The starting design was an antibody Fv that sat with both chains against a DUF1330 domain-containing protein from Ignavibacteria. All structures and binding outcomes described here were computed predictions, not measurements.

Target: MYKALFFLHKTNEENFEEHFKQFTLKYIGEVIGEKIIAGKVESNLLLEQKYNLFCEVSVENKDEWDKLMNSPAGKKLNEDLSDFHQFITVIFINYDEKL

Starting design: VH: EVQLVESGGGLVQPGGSLRLSCAASGFNVDDYPIHWVRQAPGKGLEWVASILRRMVMIYYADSVKGRFTISADTSKNTAYLQMNSLRAEDTAVYYCARQNVGTPDLRTYWGQGTLVTVSS VL: DIQMTQSPSSLSASVGDRVTITCRASQSIYNGVAWYQQKPGKAPKLLIYSASTLNSGVPSRFSGSRSGTDFTLTISSLQPEDFATYYCQQAGIKQWTFGQGTKVEIK

Here is the predicted structure of the unmutated complex.
Amino acid sequence: MYKALFFLHKTNEENFEEHFKQFTLKYIGEVIGEKIIAGKVESNLLLEQKYNLFCEVSVENKDEWDKLMNSPAGKKLNEDLSDFHQFITVIFINYDEKL
Amino acid sequence: EVQLVESGGGLVQPGGSLRLSCAASGFNVDDYPIHWVRQAPGKGLEWVASILRRMVMIYYADSVKGRFTISADTSKNTAYLQMNSLRAEDTAVYYCARQNVGTPDLRTYWGQGTLVTVSS
Amino acid sequence: DIQMTQSPSSLSASVGDRVTITCRASQSIYNGVAWYQQKPGKAPKLLIYSASTLNSGVPSRFSGSRSGTDFTLTISSLQPEDFATYYCQQAGIKQWTFGQGTKVEIK
């Protein structure tokens, strides 16, 4: 299992939350063929809470992620993300590696 | 410490090919956009190509599209610029640079450059 | 595509002068601007990133500011080592766009 975790930052710039909910989540859903549900980030224990919204996607493995991101839907998502990359943190987790 | 080192520059005839390397240290080359920027003698800075391999993001300037190919090799922690069908106007110092992403801290890191001369 | 319009293209100044260089983005890029100093035969040196953050080791006489899509590099008191060419840059994932450059020369 391979995961991508999307964190939208808190920001004073207008309309990022609305854009993320209306467009970015839609494009993420088109990549994996599923409707994406976002959550409001409630707290960051012991650290400054700098995130506003969160969503996650799961795919079978890293090779599947690479294939999906190379598709037309993946290119559309990347076009959307490139406009505000400074306000979105993406974390990748590989559950297929032994600990 | 973040470091980038370019290599592979030299003298080549028009229509020829060269491959530039950008060896990275202090970070994983897959996780940051790597950019190639060139500067012709006496001219300004011109962006050439970029790759963010983790996201499968690859882009080219119109002036090099179809002739140049950017890539990265994770096992060698190195980005490449394959330059084909070289022209005299491709003569420049070529820099590779890293950009921070996913943060308001938008610092950039540059190599020292490698000279490419395209002439008869 | 984002254009960066830098002005002036050159200026002459004396040691001790206050120098101001401006750059305008063709659309909103938030704080996504860097400023570089370049001397002949050298790679660009990062002075300012994120519009106003001073890079480590850069003298405090350098500062950057943002007002909407207008960006300013200021040298509060020009020193002999500051005669160079300066570039603004829009730093995106897809592409980078540079201003045309400003050559700061000895008057």
């Amino acid at each position: 299992m391979y995961k991508a975790l999307f964190f939208l930052h808190k920001t004073n710039e207008e309309n990022f939350e609305e854009h993320f909910k209306q467009f970015t989540l839609k494009y993420i859903g088109e990549v994996i063929g599923e409707k994406i549900i976002a959550g409001k980030v409630e707290s960051n224990l012991l650290l400054e809470q700098k995130y506003n919204l969160f969503c996650e996607v799961s795919v079978e493995n890293k090779d599947e992620w690479d294939k999906l991101m190379n598709s037309p839907a993946g290119k559309k998502l990347n076009e959307d993300l490139s406009d505000f990359h400074q306000f979105i943190t993406v974390i990748f987790i590989n559950y297929d590696e032994k600990l | 410490e973040v470091q980038l080192v370019e290599s592979g520059g030299g003298l080549v005839q028009p229509g020829g090919s060269l491959r530039l390397s950008c060896a990275a240290s202090g970070f994983n080359v897959d996780d940051y956009p790597i950019h190639w920027v060139r500067q012709a003698p006496g001219k300004g800075l011109e962006w050439v190509a970029s790759i963010l391999r983790r996201m499968v993001m690859i882009y080219y300037a119109d002036s090099v599209k179809g002739r140049f190919t950017i890539s990265a090799d994770t096992s060698k922690n190195t980005a490449y610029l394959q330059m084909n069908s070289l022209r005299a106007e491709d003569t420049a110092v070529y820099y590779c640079a890293r950009q921070n992403v996913g943060t308001p801290d938008l610092r950039t890191y540059w190599g020292q450059g490698t000279l490419v001369t395209v002439s008869s | 595509d984002i254009q960066m319009t830098q002005s002036p293209s050159s200026l002459s100044a004396s040691v001790g002068d206050r120098v101001t260089i401006t750059c305008r983005a063709s659309q909103s890029i938030y704080n996504g601007v860097a400023w570089y100093q370049q001397k002949p035969g050298k790679a660009p040196k990062l002075l300012i990133y994120s519009a106003s953050t001073l890079n480590s080791g850069v003298p405090s006489r350098f500062s950057g500011s943002r007002s909407g899509t207008d960006f300013t590099l200021t040298i509060s008191s020009l020193q002999p080592e500051d005669f160079a060419t300066y570039y603004c840059q829009q730093a995106g994932i897809k592409q980078w766009t540079f201003g045309q450059g400003t050559k700061v020369e000895i008057k």

Numbering runs sequentially along each chain. In CDR-H2, heavy-chain Arg54 through Met57 covered target Trp65, Met69, Asn70, Asn78 and Phe92, while CDR-H3 met target His85, Gln86 and Thr89. Light-chain Tyr30 lay against target Glu13, Phe16 and Phe87, and light-chain Arg66 and Lys94 formed salt bridges with target Glu13 and Glu79, respectively. Each variant was built on, and compared with, the best design so far, called the parent.

Heavy-chain G102F, in CDR-H3, improved the modelled interface and was carried forward. The glycine had used its backbone to hydrogen-bond with target His85 and Thr89. Phenylalanine instead rested against target Leu81, His85 and Val90, and neighbouring heavy-chain Val101 also reached His85. Covering this largely nonpolar patch between helix and strand probably outweighed the lost hydrogen bonds.

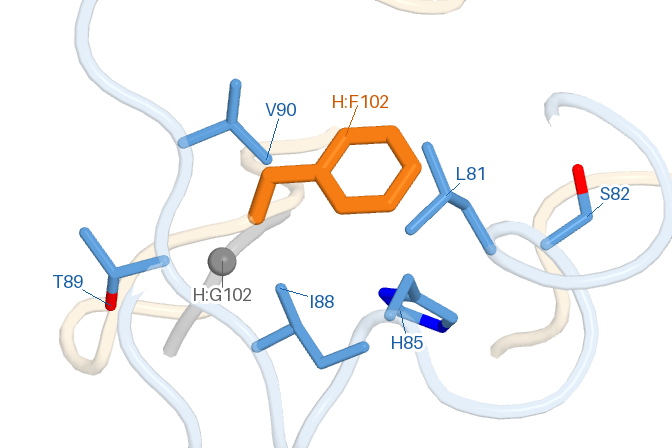
Heavy-chain G102F, with the old residue in gray, the new one in orange, and target residues including Leu81, His85 and Val90 in blue. These views use one predicted model apiece and draw its polar contacts as dashes; the text goes by what most predictions agree on, which may be fewer bonds.

With heavy-chain R54L + heavy-chain P104L + light-chain I93S, predicted binding was reduced. Leu54 removed a positive charge near target Lys62 and contacted Trp65 and Phe92, while Leu104 extended the proline's contact with target His9 to Lys50 and Tyr51. Ser93, however, only grazed target Ser82 and His85, which isoleucine had covered. That loss may have outweighed the gains, including new backbone hydrogen bonds to His85, but no change was isolated.

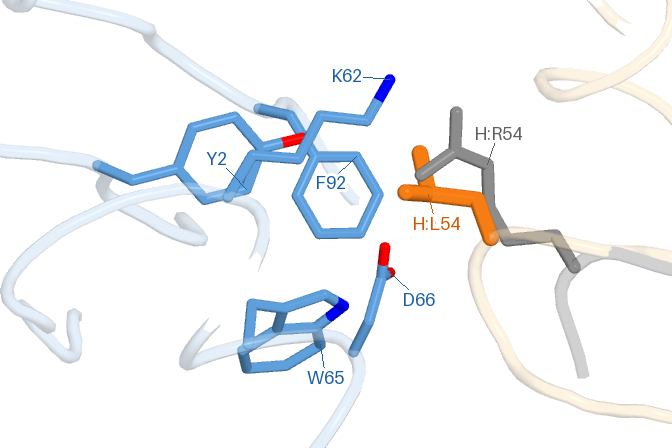
Heavy-chain R54L beside target Lys62, Trp65 and Phe92.

The variant heavy-chain R54K + heavy-chain P104S + light-chain Y30K was predicted to bind far more weakly. Lys54 met target Trp65 and Phe92, but Ser104 gave up target His9. Lys30 exchanged the tyrosine's packing against target Glu13, Phe16 and Phe87 for a salt bridge to Glu13. The lost packing seemed the likeliest cost.

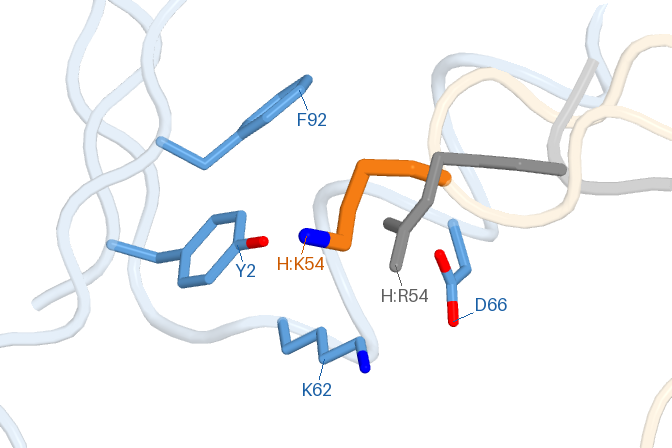
Heavy-chain R54K with target Tyr2, Lys62, Asp66 and Phe92.

Heavy-chain R54K + heavy-chain P104L + light-chain G32L left predicted binding essentially unchanged, and the parent stayed. Lys54 lay against target Phe92 without the arginine's close approach to Lys62, and Leu104 again reached target His9, Lys50 and Tyr51. Leu32 covered target His85 and Gln86, but light-chain Ile29 lost its backbone hydrogen bond to Gln86. Gains and losses may have cancelled.

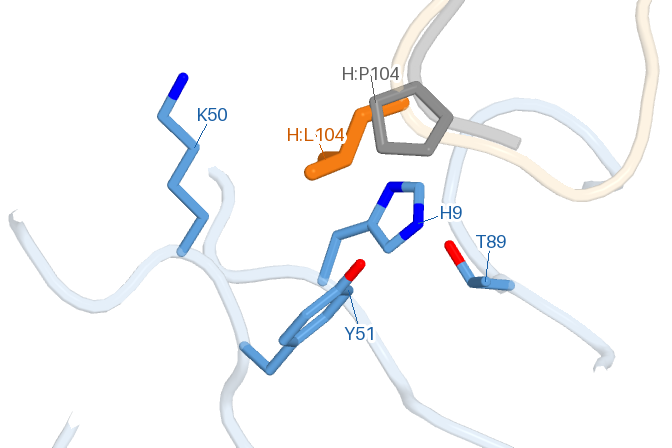
Heavy-chain P104L near target His9, Lys50 and Tyr51.

On combining heavy-chain F102L + light-chain I29G + light-chain N31P, the modelled interface deteriorated sharply. The binder could not be placed reliably, so there were no new contacts to interpret. Losing the ring against target Leu81, His85 and Val90 could have mattered. So could putting a flexible glycine and a restrictive proline into CDR-L1, whose backbone had bonded to target Gln86.

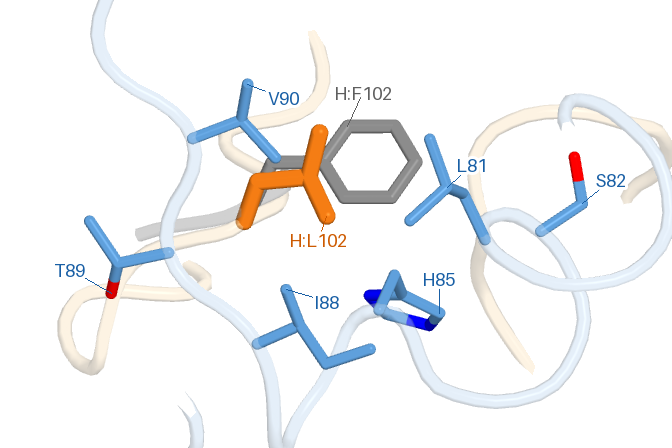
The site of heavy-chain F102L, with target Leu81, His85 and Val90.

For heavy-chain M55F, in CDR-H2, predicted binding was about the same, and the change was not kept. In the parent, the methionine only brushed target Asn78. Phenylalanine contacted target Met69, Asn78 and Phe92 and made a backbone hydrogen bond to Asn78. The contacts did not explain why this closer engagement brought no benefit.

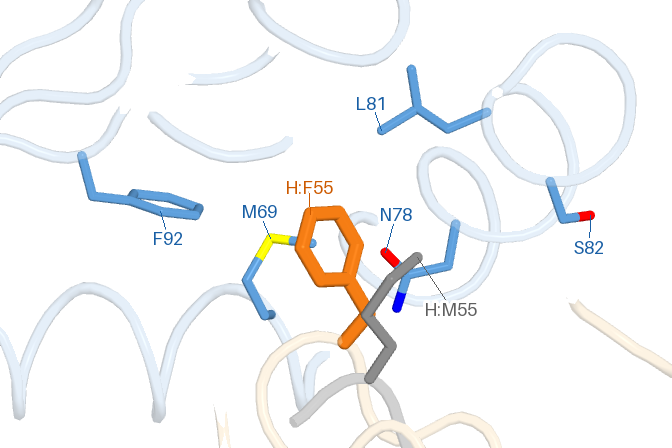
Heavy-chain M55F among target Met69, Asn78 and Phe92.

Light-chain G32L on its own reduced predicted binding. Where glycine had scarcely reached target Gln86, leucine again covered His85 and Gln86, and again the backbone bond from light-chain Ile29 to Gln86 disappeared. Bulk here may have disturbed the seating of CDR-L1. The earlier neutral combination suggested that heavy-chain R54K, P104L or both had offset this cost.

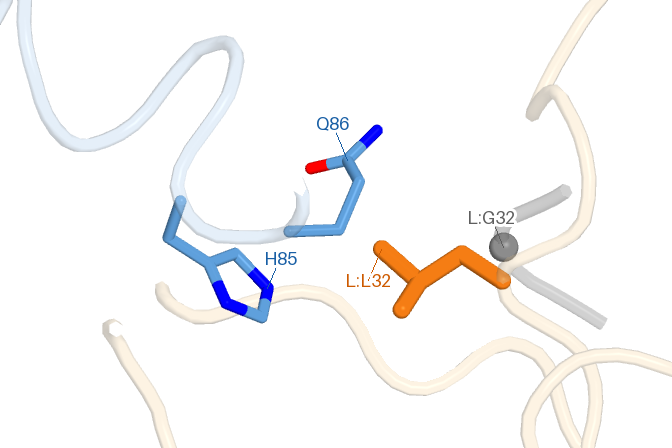
Light-chain G32L beside target His85 and Gln86.

With heavy-chain Y59I, the Fv was predicted to bind more weakly. This CDR-H2 tyrosine had made only glancing contact with target Glu79, and isoleucine made no consistent contact. So small a difference hardly explained the result, although the ring may have supported the binder's own loops.

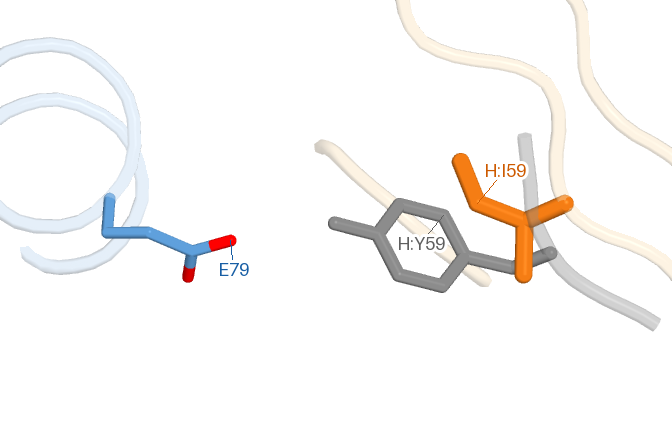
Heavy-chain Y59I and target Glu79.

Heavy-chain P33A + M55F + T108S was predicted to bind more tightly and became the parent. Positions 33, in CDR-H1, and 108, in CDR-H3, had no lasting target contact before or after. Phe55 replaced the methionine's marginal contact with a seat among target Phe6, Trp65, Leu81, Val90 and Phe92, plus a backbone hydrogen bond to Asn78. Light-chain Tyr30 gained a hydrogen bond to target Glu14 and contact with Gln86, while light-chain Ile29 lost its bond to Gln86, which was evidently dispensable here.

Because M55F alone had been neutral, the ring could not take sole credit. One or both accompanying changes may have adjusted the loops enough to let it enter this hydrophobic pocket.

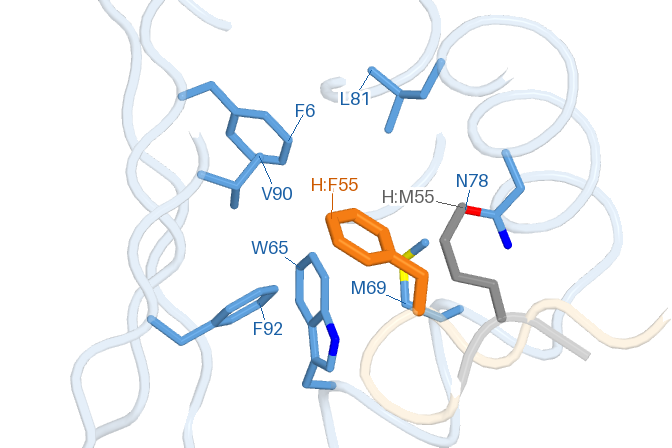
Heavy-chain M55F with target Phe6, Trp65, Leu81, Val90 and Phe92.

Heavy-chain F102T + heavy-chain T103V + light-chain G32R greatly reduced predicted binding, leaving no dependable model of the complex. In the parent, Phe102 had lain against target Leu81, His85, Ile88 and Val90, whereas Thr103 and Gly32 were peripheral. A small, polar threonine probably could not replace the ring, and arginine may have crowded CDR-L1, but their effects could not be separated.

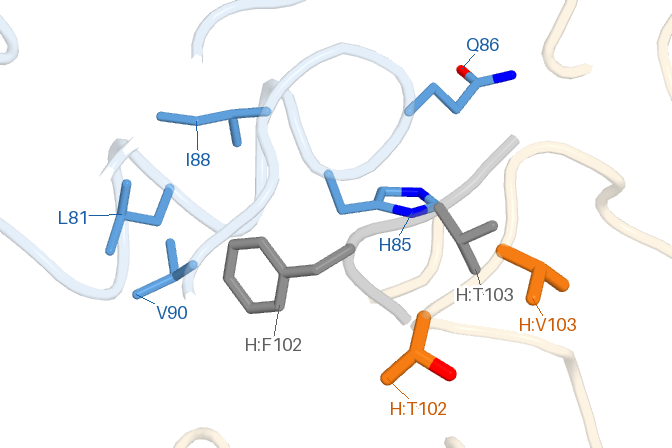
The sites of heavy-chain F102T + T103V, with target Leu81, His85, Ile88 and Val90.

The variant heavy-chain M57L + heavy-chain L106T + light-chain K94D was predicted to bind much more weakly, and its position on the target was uncertain. Met57 had contacted target Asn78, and Leu106 target Gln86. Lys94 had paired with target Glu79, so aspartate there would be expected to turn attraction into repulsion, though the other changes may also have contributed.

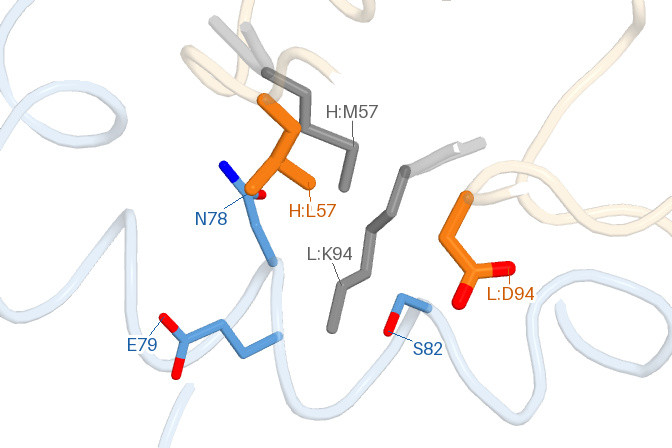
The sites of light-chain K94D + heavy-chain M57L, with target Asn78, Glu79 and Ser82.

After heavy-chain R53M, the modelled interface deteriorated. In this parent, the CDR-H2 arginine formed a salt bridge with Asp66 on a target helix, whereas neutral methionine found no stable partner. A new backbone hydrogen bond between heavy-chain Thr103 and target His85 apparently did not compensate for the lost charge pair.

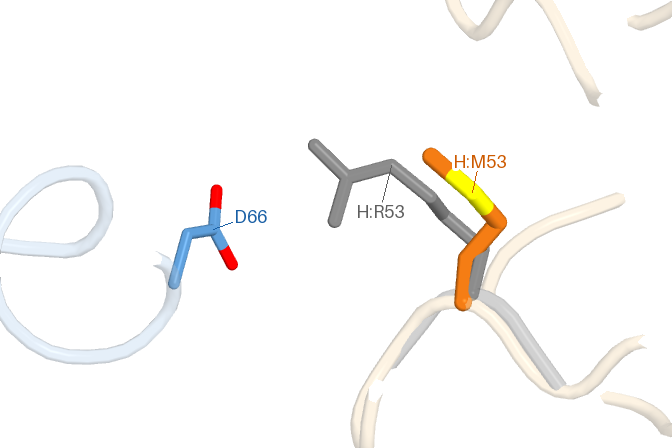
Heavy-chain R53M and target Asp66.

Heavy-chain T103E caused a large drop in predicted binding. Threonine had skimmed target His85, Gln86 and Ile88, and glutamate just reached Ile88 and Thr89. Elsewhere, heavy-chain Pro104 left target His9, heavy-chain Phe102 gained a backbone bond to target Val90, and heavy-chain Arg54 settled against target Lys62 and Trp65. The longer, charged side chain may have shifted CDR-H3, although its own contacts did not account for the size of the loss.

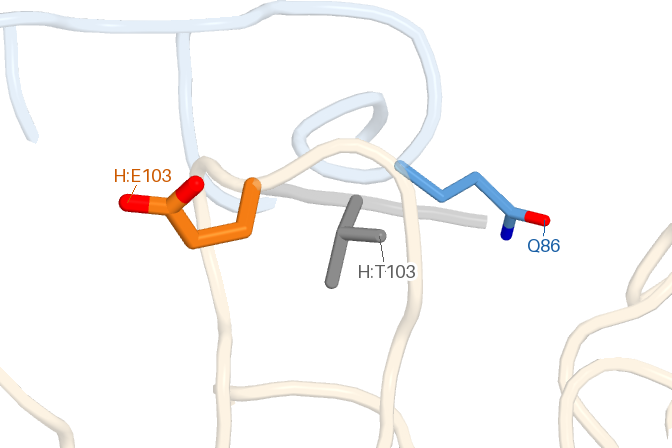
Heavy-chain T103E and target Gln86.

With heavy-chain M57Y, predicted binding was reduced. Tyrosine kept the methionine's contact with target Asn78 and added a hydrogen bond to its backbone, while light-chain Asn31 gained a backbone bond to target Gln86. These contacts offered no explanation; perhaps flexible methionine fitted the helix surface better than a rigid ring.

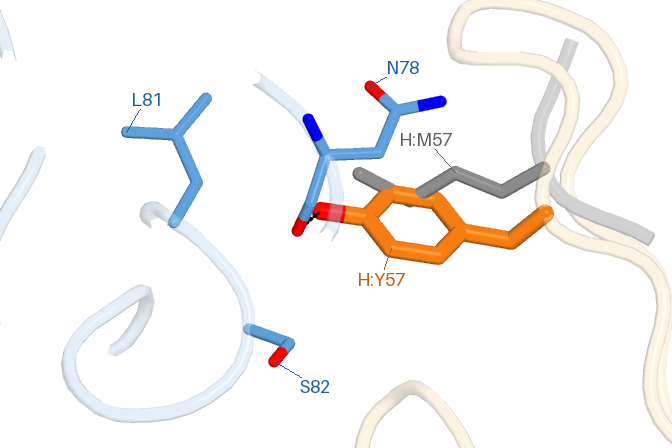
Heavy-chain M57Y near target Asn78, Leu81 and Ser82.

Light-chain Y30V made the modelled interface deteriorate severely. Tyrosine had spanned target Glu13, Phe16, Gln86 and Phe87 and hydrogen-bonded to Glu14. Valine met target Phe16 and Phe84, with a backbone bond to Gln86, and the salt bridge from light-chain Arg66 to target Glu13 was lost. New contacts around target His85 did not make up the difference, suggesting that this site favored a large ring with a polar tip.

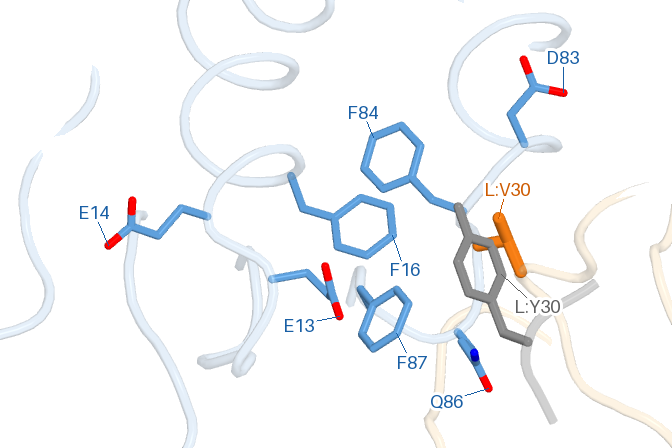
Light-chain Y30V with target Glu13, Glu14, Phe16, Phe84 and Phe87.

The best design overall carried heavy-chain P33A + M55F + G102F + T108S, with the light chain unchanged. Its interface was modelled with confidence, and its predicted binding was greatly improved over the start.

Final design: VH: EVQLVESGGGLVQPGGSLRLSCAASGFNVDDYAIHWVRQAPGKGLEWVASILRRFVMIYYADSVKGRFTISADTSKNTAYLQMNSLRAEDTAVYYCARQNVFTPDLRSYWGQGTLVTVSS VL: DIQMTQSPSSLSASVGDRVTITCRASQSIYNGVAWYQQKPGKAPKLLIYSASTLNSGVPSRFSGSRSGTDFTLTISSLQPEDFATYYCQQAGIKQWTFGQGTKVEIK

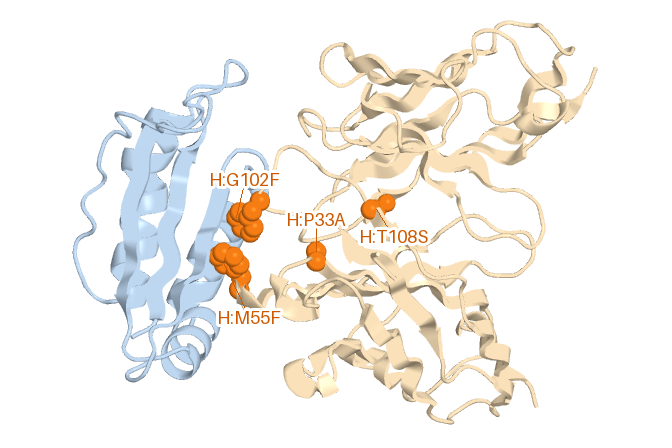
The final complex, with the target in pale blue, the binder in pale orange, and side chains that differ from the start as orange spheres.

Against this target, the predictions favored aromatic side chains on the hydrophobic surface around target Leu81 and Val90. Heavy-chain Phe102 covered the side toward target His85 and helped on its own. Heavy-chain Phe55 occupied the side toward target Phe6, Trp65 and Phe92, but predicted binding improved only when heavy-chain Ala33 and Ser108 accompanied it. Light-chain Tyr30 supplied another ring at target Phe16 and Phe87, along with a hydrogen bond to Glu14.

Around these rings, the favored design kept positive charges opposite the target's acids: heavy-chain Arg53 at Asp66, light-chain Arg66 at Glu13 and light-chain Lys94 at Glu79, although only Arg53 was tested alone. The predictions argued against shrinking heavy-chain Phe102 or light-chain Tyr30, removing or reversing those charges, and adding bulk at light-chain Gly32. On the heavy chain, they also preferred methionine to tyrosine at 57, tyrosine to isoleucine at 59, and threonine to glutamate at 103. Extra contacts alone were a poor guide to predicted binding, and residues that hardly met the target could still matter.